Substitutions in a nanobody against a bacterial DUF1902 domain-containing protein

The target was a bacterial DUF1902 domain-containing protein, possibly a single domain of it: MTYTITVTNTGDWLWECDVTVGDLQGKIRVACETEQEAYDYAEKTFLPDLRRNYPRQLSDLVFPWEVPVEEPKPEVIE

The starting binder was a nanobody, numbered here sequentially along its chain: QVQLVESGGGLVQAGDSLRVSCAGSGFFSDMYLLGWFRQAPGKEREFVASIFYDFLKEYADSVRGRFTISRDNAESMMYLQMNSLKPEDTAVYYCAAGRPSLGPADDPEAYDYWGQGTQVTVSS

Structure prediction before any mutation:
């Protein structure tokens, strides 16, 4: 399941995050200094809380930090 | 601190519509998860609907397509629009509010705050 977050400045230290998750779409408002802080709130606080409350709908939602990084496999080429 | 008060219940006939309301106070607008539960005489309290922010709504199968949950954060209100009411919808309806970290939204234990309930009676 994929998600997108689009952050738009709406005023001094005010941001709007347009969030999509699968078929779901919504907006949240974040008060913070930077665009990255707004993005991080949406990705690292809002979405994990949403998944926790709706595990049956969002069990396929996985964040980059939850996916093990596979080490490159050594390749033996002849 | 959050306090919740339901209103809008009443006696209606099967097929009618009714809207129940939940007025919140205190830190209500900070509550991510809001829900409606109901309890008929002699039965356990059951999940009806939930709303996470204005983003995700979920319904019990028995009410899906007939009931609509919504919230108005500016007025600290939550609503349940109940259409095509059936006698089996007769119950006391409770609003609830919770923090996202407490578990699934269809589990009463996910909610920290509860109203006192409003009676909805649907006669045939």

All structures and binding effects described here were predicted by computation, and none was measured.

The first round examined Tyr53→His, in the binder's CDR2, and predicted binding scarcely moved. Neither the starting nanobody nor the variant could be placed reliably on the target, so there were no contacts by which to compare the phenol with the smaller imidazole. The starting design remained the parent sequence, the best so far and the basis for the next substitution.

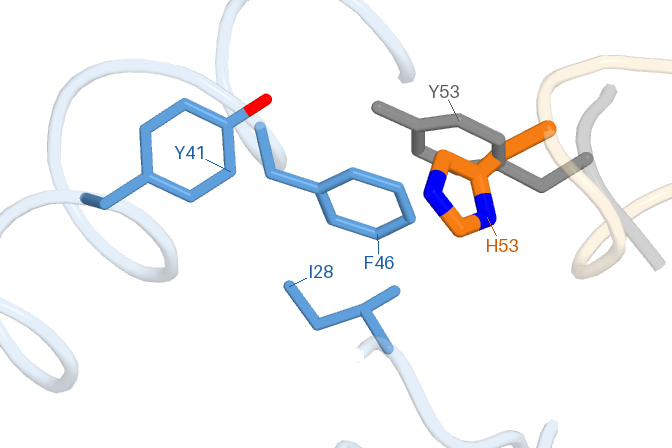
Tyr53→His, with the old side chain in gray, the new one in orange, and target residues Ile28, Tyr41 and Phe46 in blue. These views use one predicted model apiece and draw its polar contacts as dashes; a bond that most other predictions lack is treated as absent in the text.

Introducing Tyr32→Trp into CDR1 decreased the binder's predicted affinity. Its position on the target was uncertain with either ring, so the cost of the bulkier indole could not be traced to a contact. Tyr32 was kept.

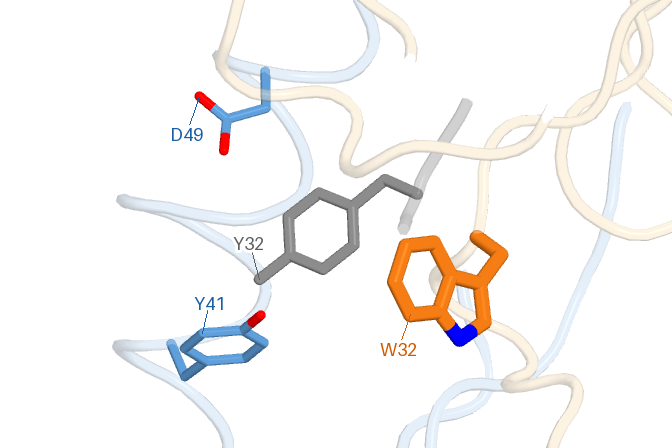
Tyr32→Trp, shown with target residues Tyr41 and Asp49.

With Leu56→Gly in CDR2, binding was expected to be comparable to that of the parent sequence. Removing the hydrophobic side chain left the binding mode as unsettled as before, and the substitution was not carried forward.

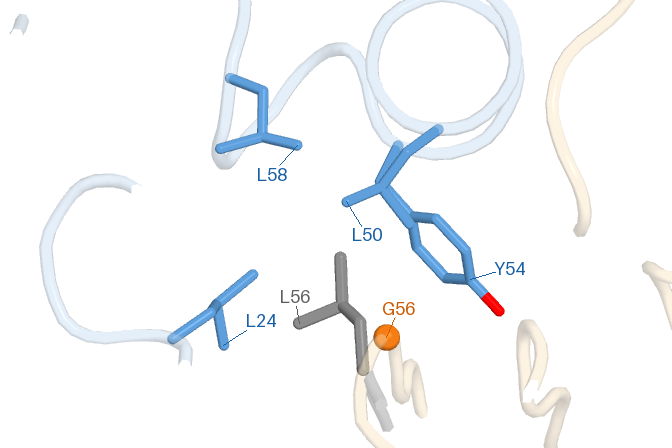
Leu56→Gly, shown with target residues Leu24, Leu50, Tyr54 and Leu58.

Carrying Phe52→Gln in CDR2, the binder was predicted to bind worse than the parent sequence. Exchanging an aromatic ring for a polar amide may have removed useful hydrophobic surface, although neither model was dependable enough to show this. Phe52 stayed.

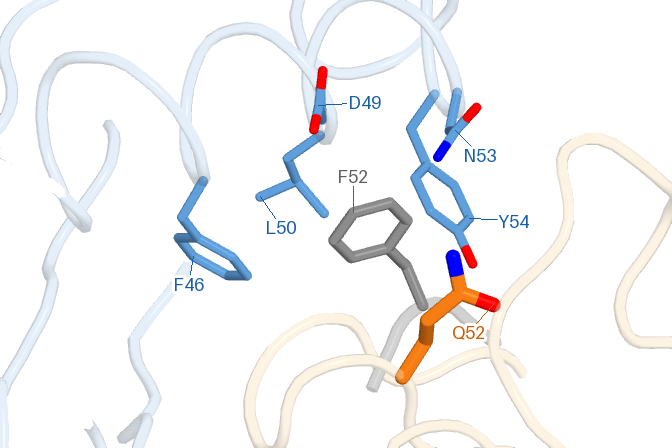
Phe52→Gln, shown with target residues Phe46, Asp49, Leu50, Asn53 and Tyr54.

For Leu102→Gly in CDR3, the prediction was a large improvement. The nanobody now took up a definite position on the target, yet Gly102 itself made no lasting contact. The benefit was therefore probably indirect: glycine may have allowed a backbone conformation that leucine disfavored, or removed bulk that obstructed the approach. This variant became the parent sequence.

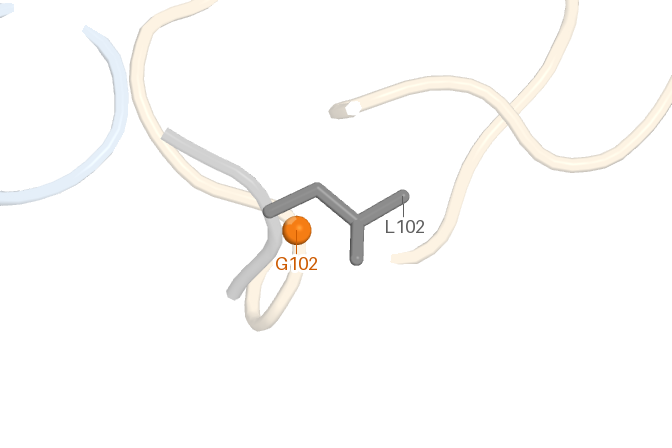
Leu102→Gly, with no target residue near enough to be drawn.

The modelled interaction between the target and the Leu56→Tyr variant benefited from the change. The binder's Leu56 had rested against target Leu24, Leu50 and Tyr54. Tyrosine kept Leu24 and Tyr54 but gave up Leu50, while binder Leu33 gained a contact with target Asn53. A broad aromatic ring may have suited this patch of aliphatic and aromatic side chains better, though the contacts alone did not establish why. Tyr56 joined Gly102 in the parent sequence.

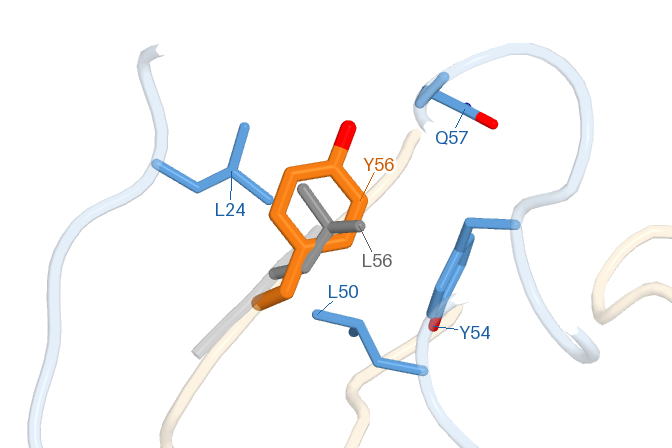
Leu56→Tyr, shown with target residues Leu24, Leu50, Tyr54 and Gln57.

The next round examined Phe52→Tyr, which impaired predicted binding. Both rings lay against target Phe46, Asp49, Leu50 and Asn53, along a helix, and against the adjoining Tyr54. Nearby, however, binder Tyr53 exchanged its hydrogen bond to target Tyr41 for one to the backbone of target Arg29, while binder Tyr32 bonded to Tyr41 and touched Phe46. The added hydroxyl appeared to have rearranged its neighbors unfavorably, and it was not retained.

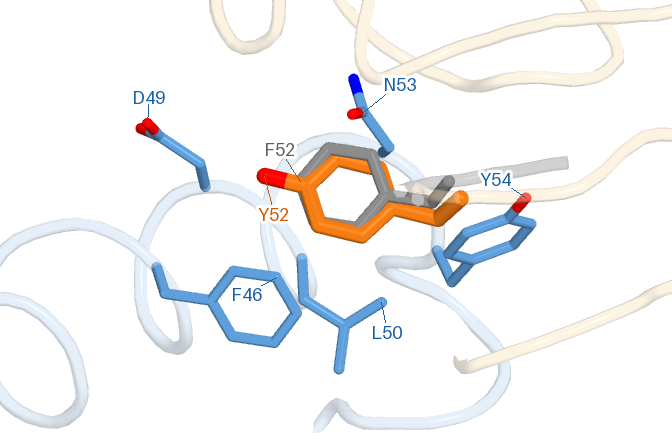
Phe52→Tyr, shown with target residues Phe46, Asp49, Leu50, Asn53 and Tyr54.

Introducing Phe55→Leu into CDR2 greatly decreased the computed affinity. The phenyl ring had bridged the target's strand residues Val19, Leu24, Gln25, Gly26 and Ile28 and its helical residues Phe46 and Leu50, whereas leucine reached only Phe46. Binder Tyr56 picked up target Leu50, and binder Tyr32 again replaced Tyr53 as the partner of target Tyr41. Hydrophobicity alone seemed insufficient without the reach and flat face of the ring, and Phe55 was kept.

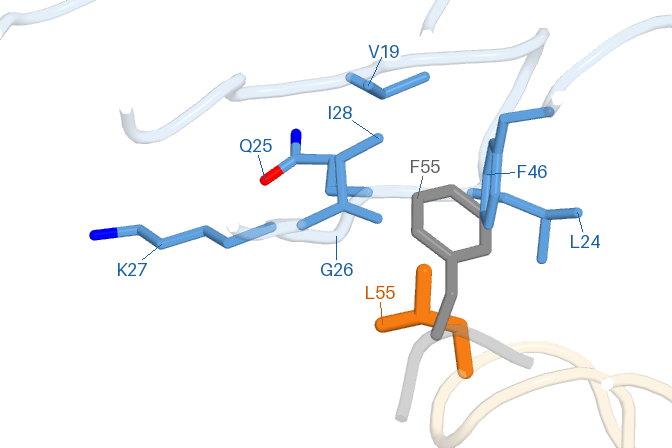
Phe55→Leu, shown with target residues Val19, Leu24, Gln25, Gly26, Lys27, Ile28 and Phe46.

With Tyr53→Glu, binding was expected to be poorer. Glutamate still touched target Phe46 but lost the hydrogen bond to target Tyr41, which passed to binder Tyr32. Binder Phe55 also lost target Leu24, while binder Tyr56 gained target Leu50. The missing bond and the cost of placing a charge beside a nonpolar ring were both plausible causes. The parent sequence stood.

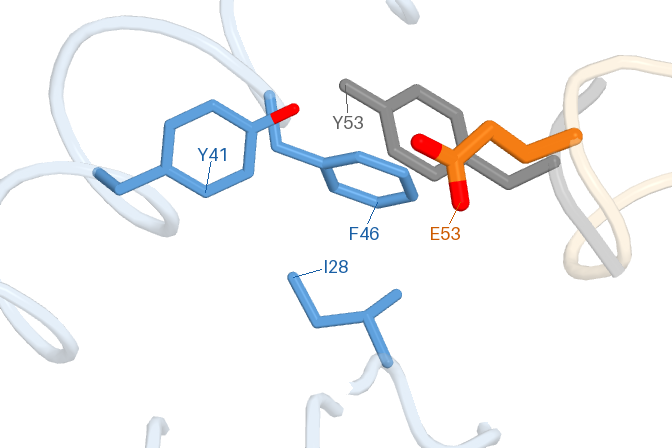
Tyr53→Glu, shown with target residues Ile28, Tyr41 and Phe46.

Carrying Asp54→Glu in CDR2, the binder was predicted to bind less well than the parent sequence. Aspartate had made no persistent contact, whereas the longer glutamate formed a salt bridge with target Arg29, and binder Tyr56 gained target Leu50. These gains did not explain the decline, although a salt bridge can fail to repay the cost of desolvating and ordering its partners. Asp54 stayed.

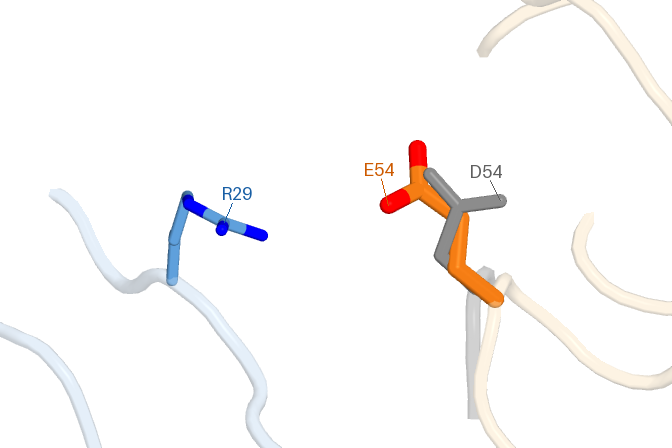
Asp54→Glu, shown with target residue Arg29.

For Phe55→Ser, the prediction was an impairment. In place of the ring's broad contact with strands and helix, serine touched target Gly26 and hydrogen-bonded to the backbone of Lys27. Binder Tyr56 left target Tyr54 to lie against Gln25 and bond to the backbones of Val19 and Gly26, and binder Ala105 lost its packing against target Asn53. The new polar contacts may explain why serine cost less than leucine had, but they apparently could not replace the ring. The substitution was dropped.

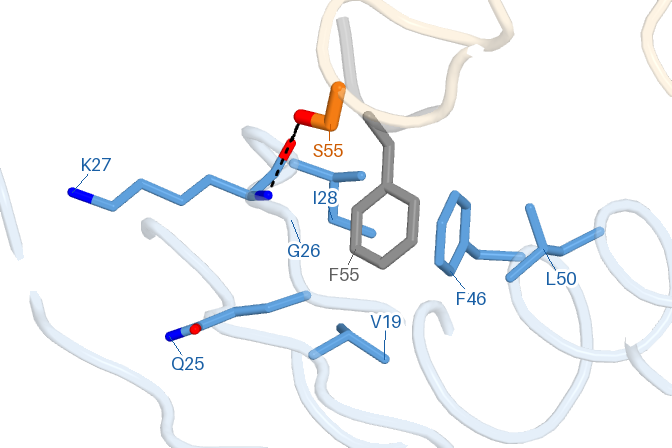
Phe55→Ser, shown with target residues Val19, Gln25, Gly26, Lys27, Ile28, Phe46 and Leu50.

The modelled interaction between the target and the CDR3 variant Asp106→Asn was essentially unaffected. The neutral amide lost the salt bridge to target Arg56 and found no stable partner. Elsewhere, binder Tyr56 gained a hydrogen bond to target Gln57, and binder Leu33 parted from target Asn53. Either the ion pair contributed little or the changes offset one another. The parent sequence kept Asp106.

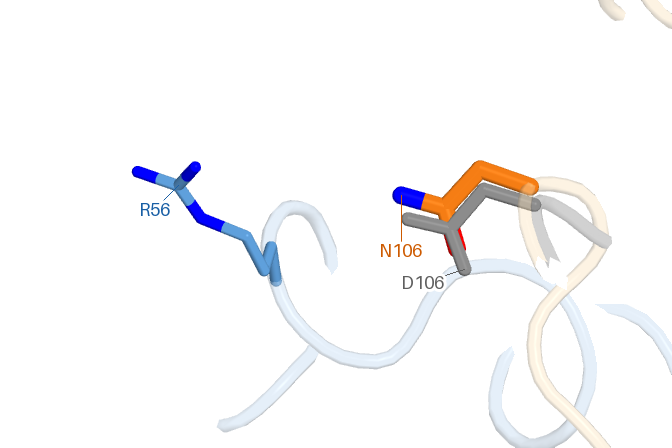
Asp106→Asn, shown with target residue Arg56.

Another round examined Tyr53→Phe, which weakened predicted binding. The ring still met target Phe46, but without its hydroxyl it could not bond to target Tyr41, and binder Tyr32 took over. Since no charge was introduced, this pointed more directly than the glutamate result to the value of the Tyr53 hydrogen bond. Histidine had been tolerated here, but it can also form hydrogen bonds and was tried before a binding mode had emerged. Tyr53 was retained.

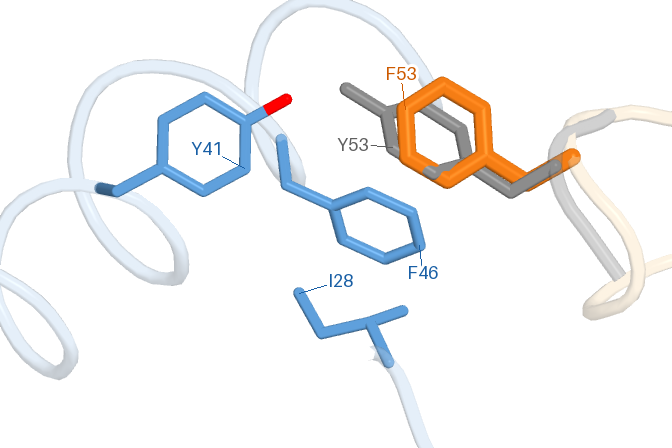
Tyr53→Phe, shown with target residues Ile28, Tyr41 and Phe46.

Introducing Ser101→Gly into CDR3 greatly increased the predicted affinity. Serine had only grazed target Arg52, whereas the glycine backbone hydrogen-bonded to both Arg52 and Asn53. The backbone of binder Pro100 gave up its own bond to Asn53. With glycines now running from 101 to 103, the loop could probably bend enough to present its main chain to these polar helical residues. Gly101 was carried into the parent sequence.

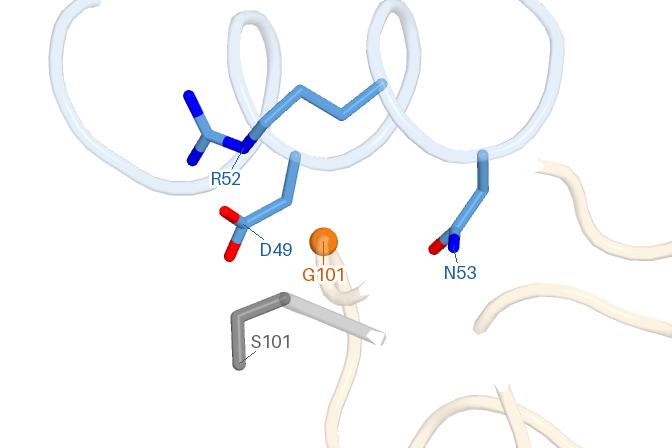
Ser101→Gly, shown with target residues Asp49, Arg52 and Asn53.

With Phe52→Trp, binding was expected to be far poorer. The indole kept the phenyl ring's contacts with target Phe46, Asp49, Leu50, Asn53 and Tyr54 and added a hydrogen bond to Asn53. However, binder Leu33 and Ala105 both lost their packing against Asn53, and binder Tyr53 ceded target Tyr41 to Tyr32. The larger ring seemed to fit only at the expense of the surrounding interface, and it was set aside.

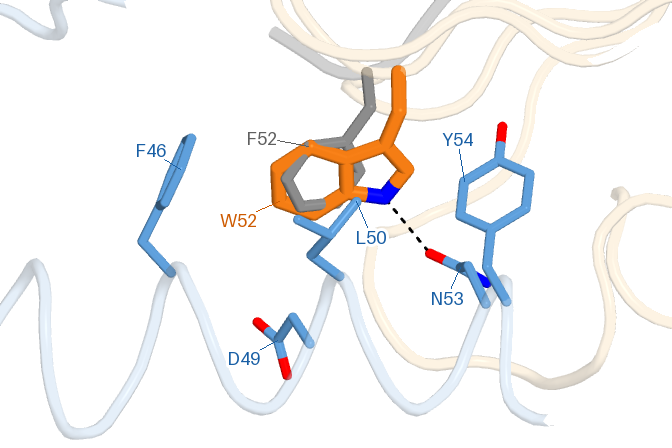
Phe52→Trp, shown with target residues Phe46, Asp49, Leu50, Asn53 and Tyr54.

Carrying Phe52→Tyr, this time alongside Gly101, the binder was again predicted to bind worse than the parent sequence. Tyrosine preserved the ring's contacts and added hydrogen bonds to the backbones of target Phe46 and Leu50. Binder Ser50 and Glu58 gained contacts with target Tyr54 and Gln57, respectively, while binder Phe55 lost target Val21. Tyrosine had thus fallen short in two different arrangements, suggesting that the site accommodated an extra polar group poorly even when partners were available. Phe52 remained.

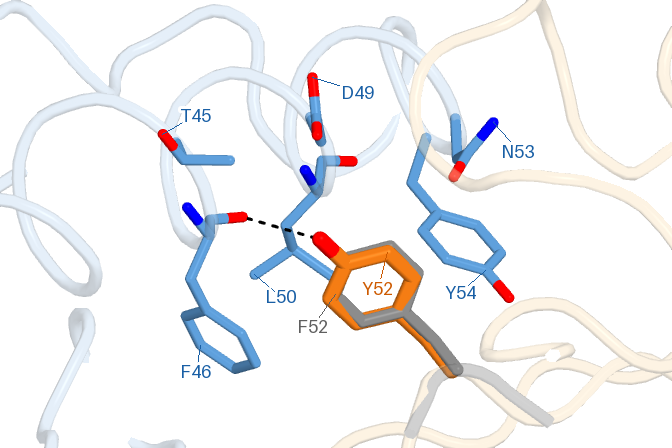
Phe52→Tyr, shown with target residues Thr45, Phe46, Asp49, Leu50, Asn53 and Tyr54.

For Tyr32→Phe, the prediction was little or no change. Tyrosine had only brushed target Tyr41, and phenylalanine made no sustained contact, so the hydroxyl appeared dispensable in this arrangement. The earlier loss with tryptophan suggested that the tolerance might not extend to a larger ring. The parent sequence was unchanged.

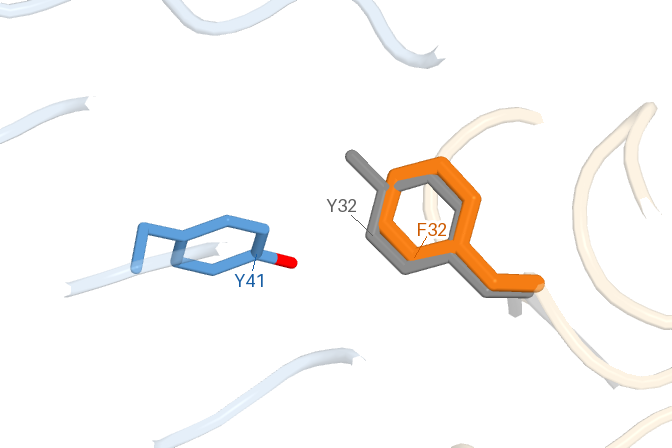
Tyr32→Phe, shown with target residue Tyr41.

The modelled interaction between the target and the CDR3 variant Gly98→Ser suffered severely. Neither residue made a stable contact with the target, so the interface offered no direct explanation. Glycine near the base of the loop may have permitted a backbone geometry or tight internal packing that serine disturbed. Gly98 was kept.

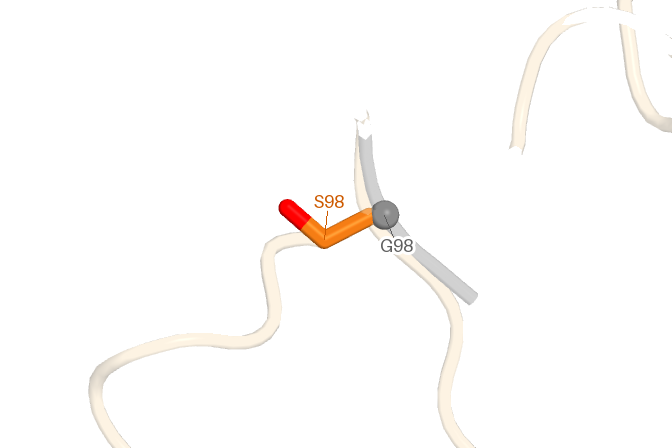
Gly98→Ser, with no target residue near enough to be drawn.

The best design overall combined Leu56→Tyr, Ser101→Gly and Leu102→Gly. It had a confidently modelled interface and was predicted to bind far better than the starting nanobody.

Its sequence was: QVQLVESGGGLVQAGDSLRVSCAGSGFFSDMYLLGWFRQAPGKEREFVASIFYDFYKEYADSVRGRFTISRDNAESMMYLQMNSLKPEDTAVYYCAAGRPGGGPADDPEAYDYWGQGTQVTVSS

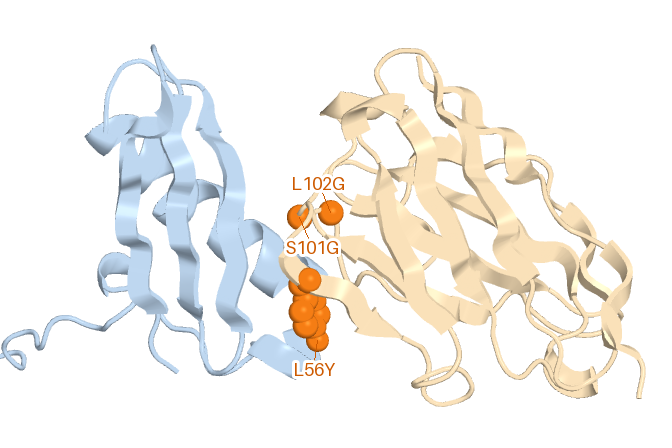
The whole final complex, with the target in pale blue, the binder in pale orange, and the side chains that differ from the start as orange spheres.

The predictions favored an aromatic CDR2 covering the largely hydrophobic surface formed by the target's strands and the helix bearing Phe46 and Leu50. Phenylalanine was preferred at binder position 52, along the helix, and at 55, where it reached from Phe46 and Leu50 across to Val19, Val21 and Leu24. Tyrosine was preferred at 53, where it met target Phe46 and hydrogen-bonded to Tyr41, and at 56, where in the final model it lay against target Leu24, Leu50 and Tyr54. Binder Ser50 and Glu58 also engaged target Tyr54, and binder Leu33 touched target Asn53, although these binder positions were never varied.

In CDR3, the predictions favored glycine at 98, 101 and 102, with recognition carried largely by the main chain. The backbones of binder Gly101, Gly103 and Ala105 converged on target Asn53, and Gly101 also bonded to Arg52, while binder Pro100 and Pro104 rested against target Asp49 and Pro55. The charge of binder Asp106 and the hydroxyl of Tyr32 appeared optional.

The predictions argued against a larger or more polar residue at binder position 52, loss of the hydroxyl at 53 or the ring at 55, a longer acid at 54, tryptophan at 32, and side chains at 98, 101 or 102. An added hydrogen bond or salt bridge was by itself a poor guide, since several variants gained one and were still predicted to bind worse.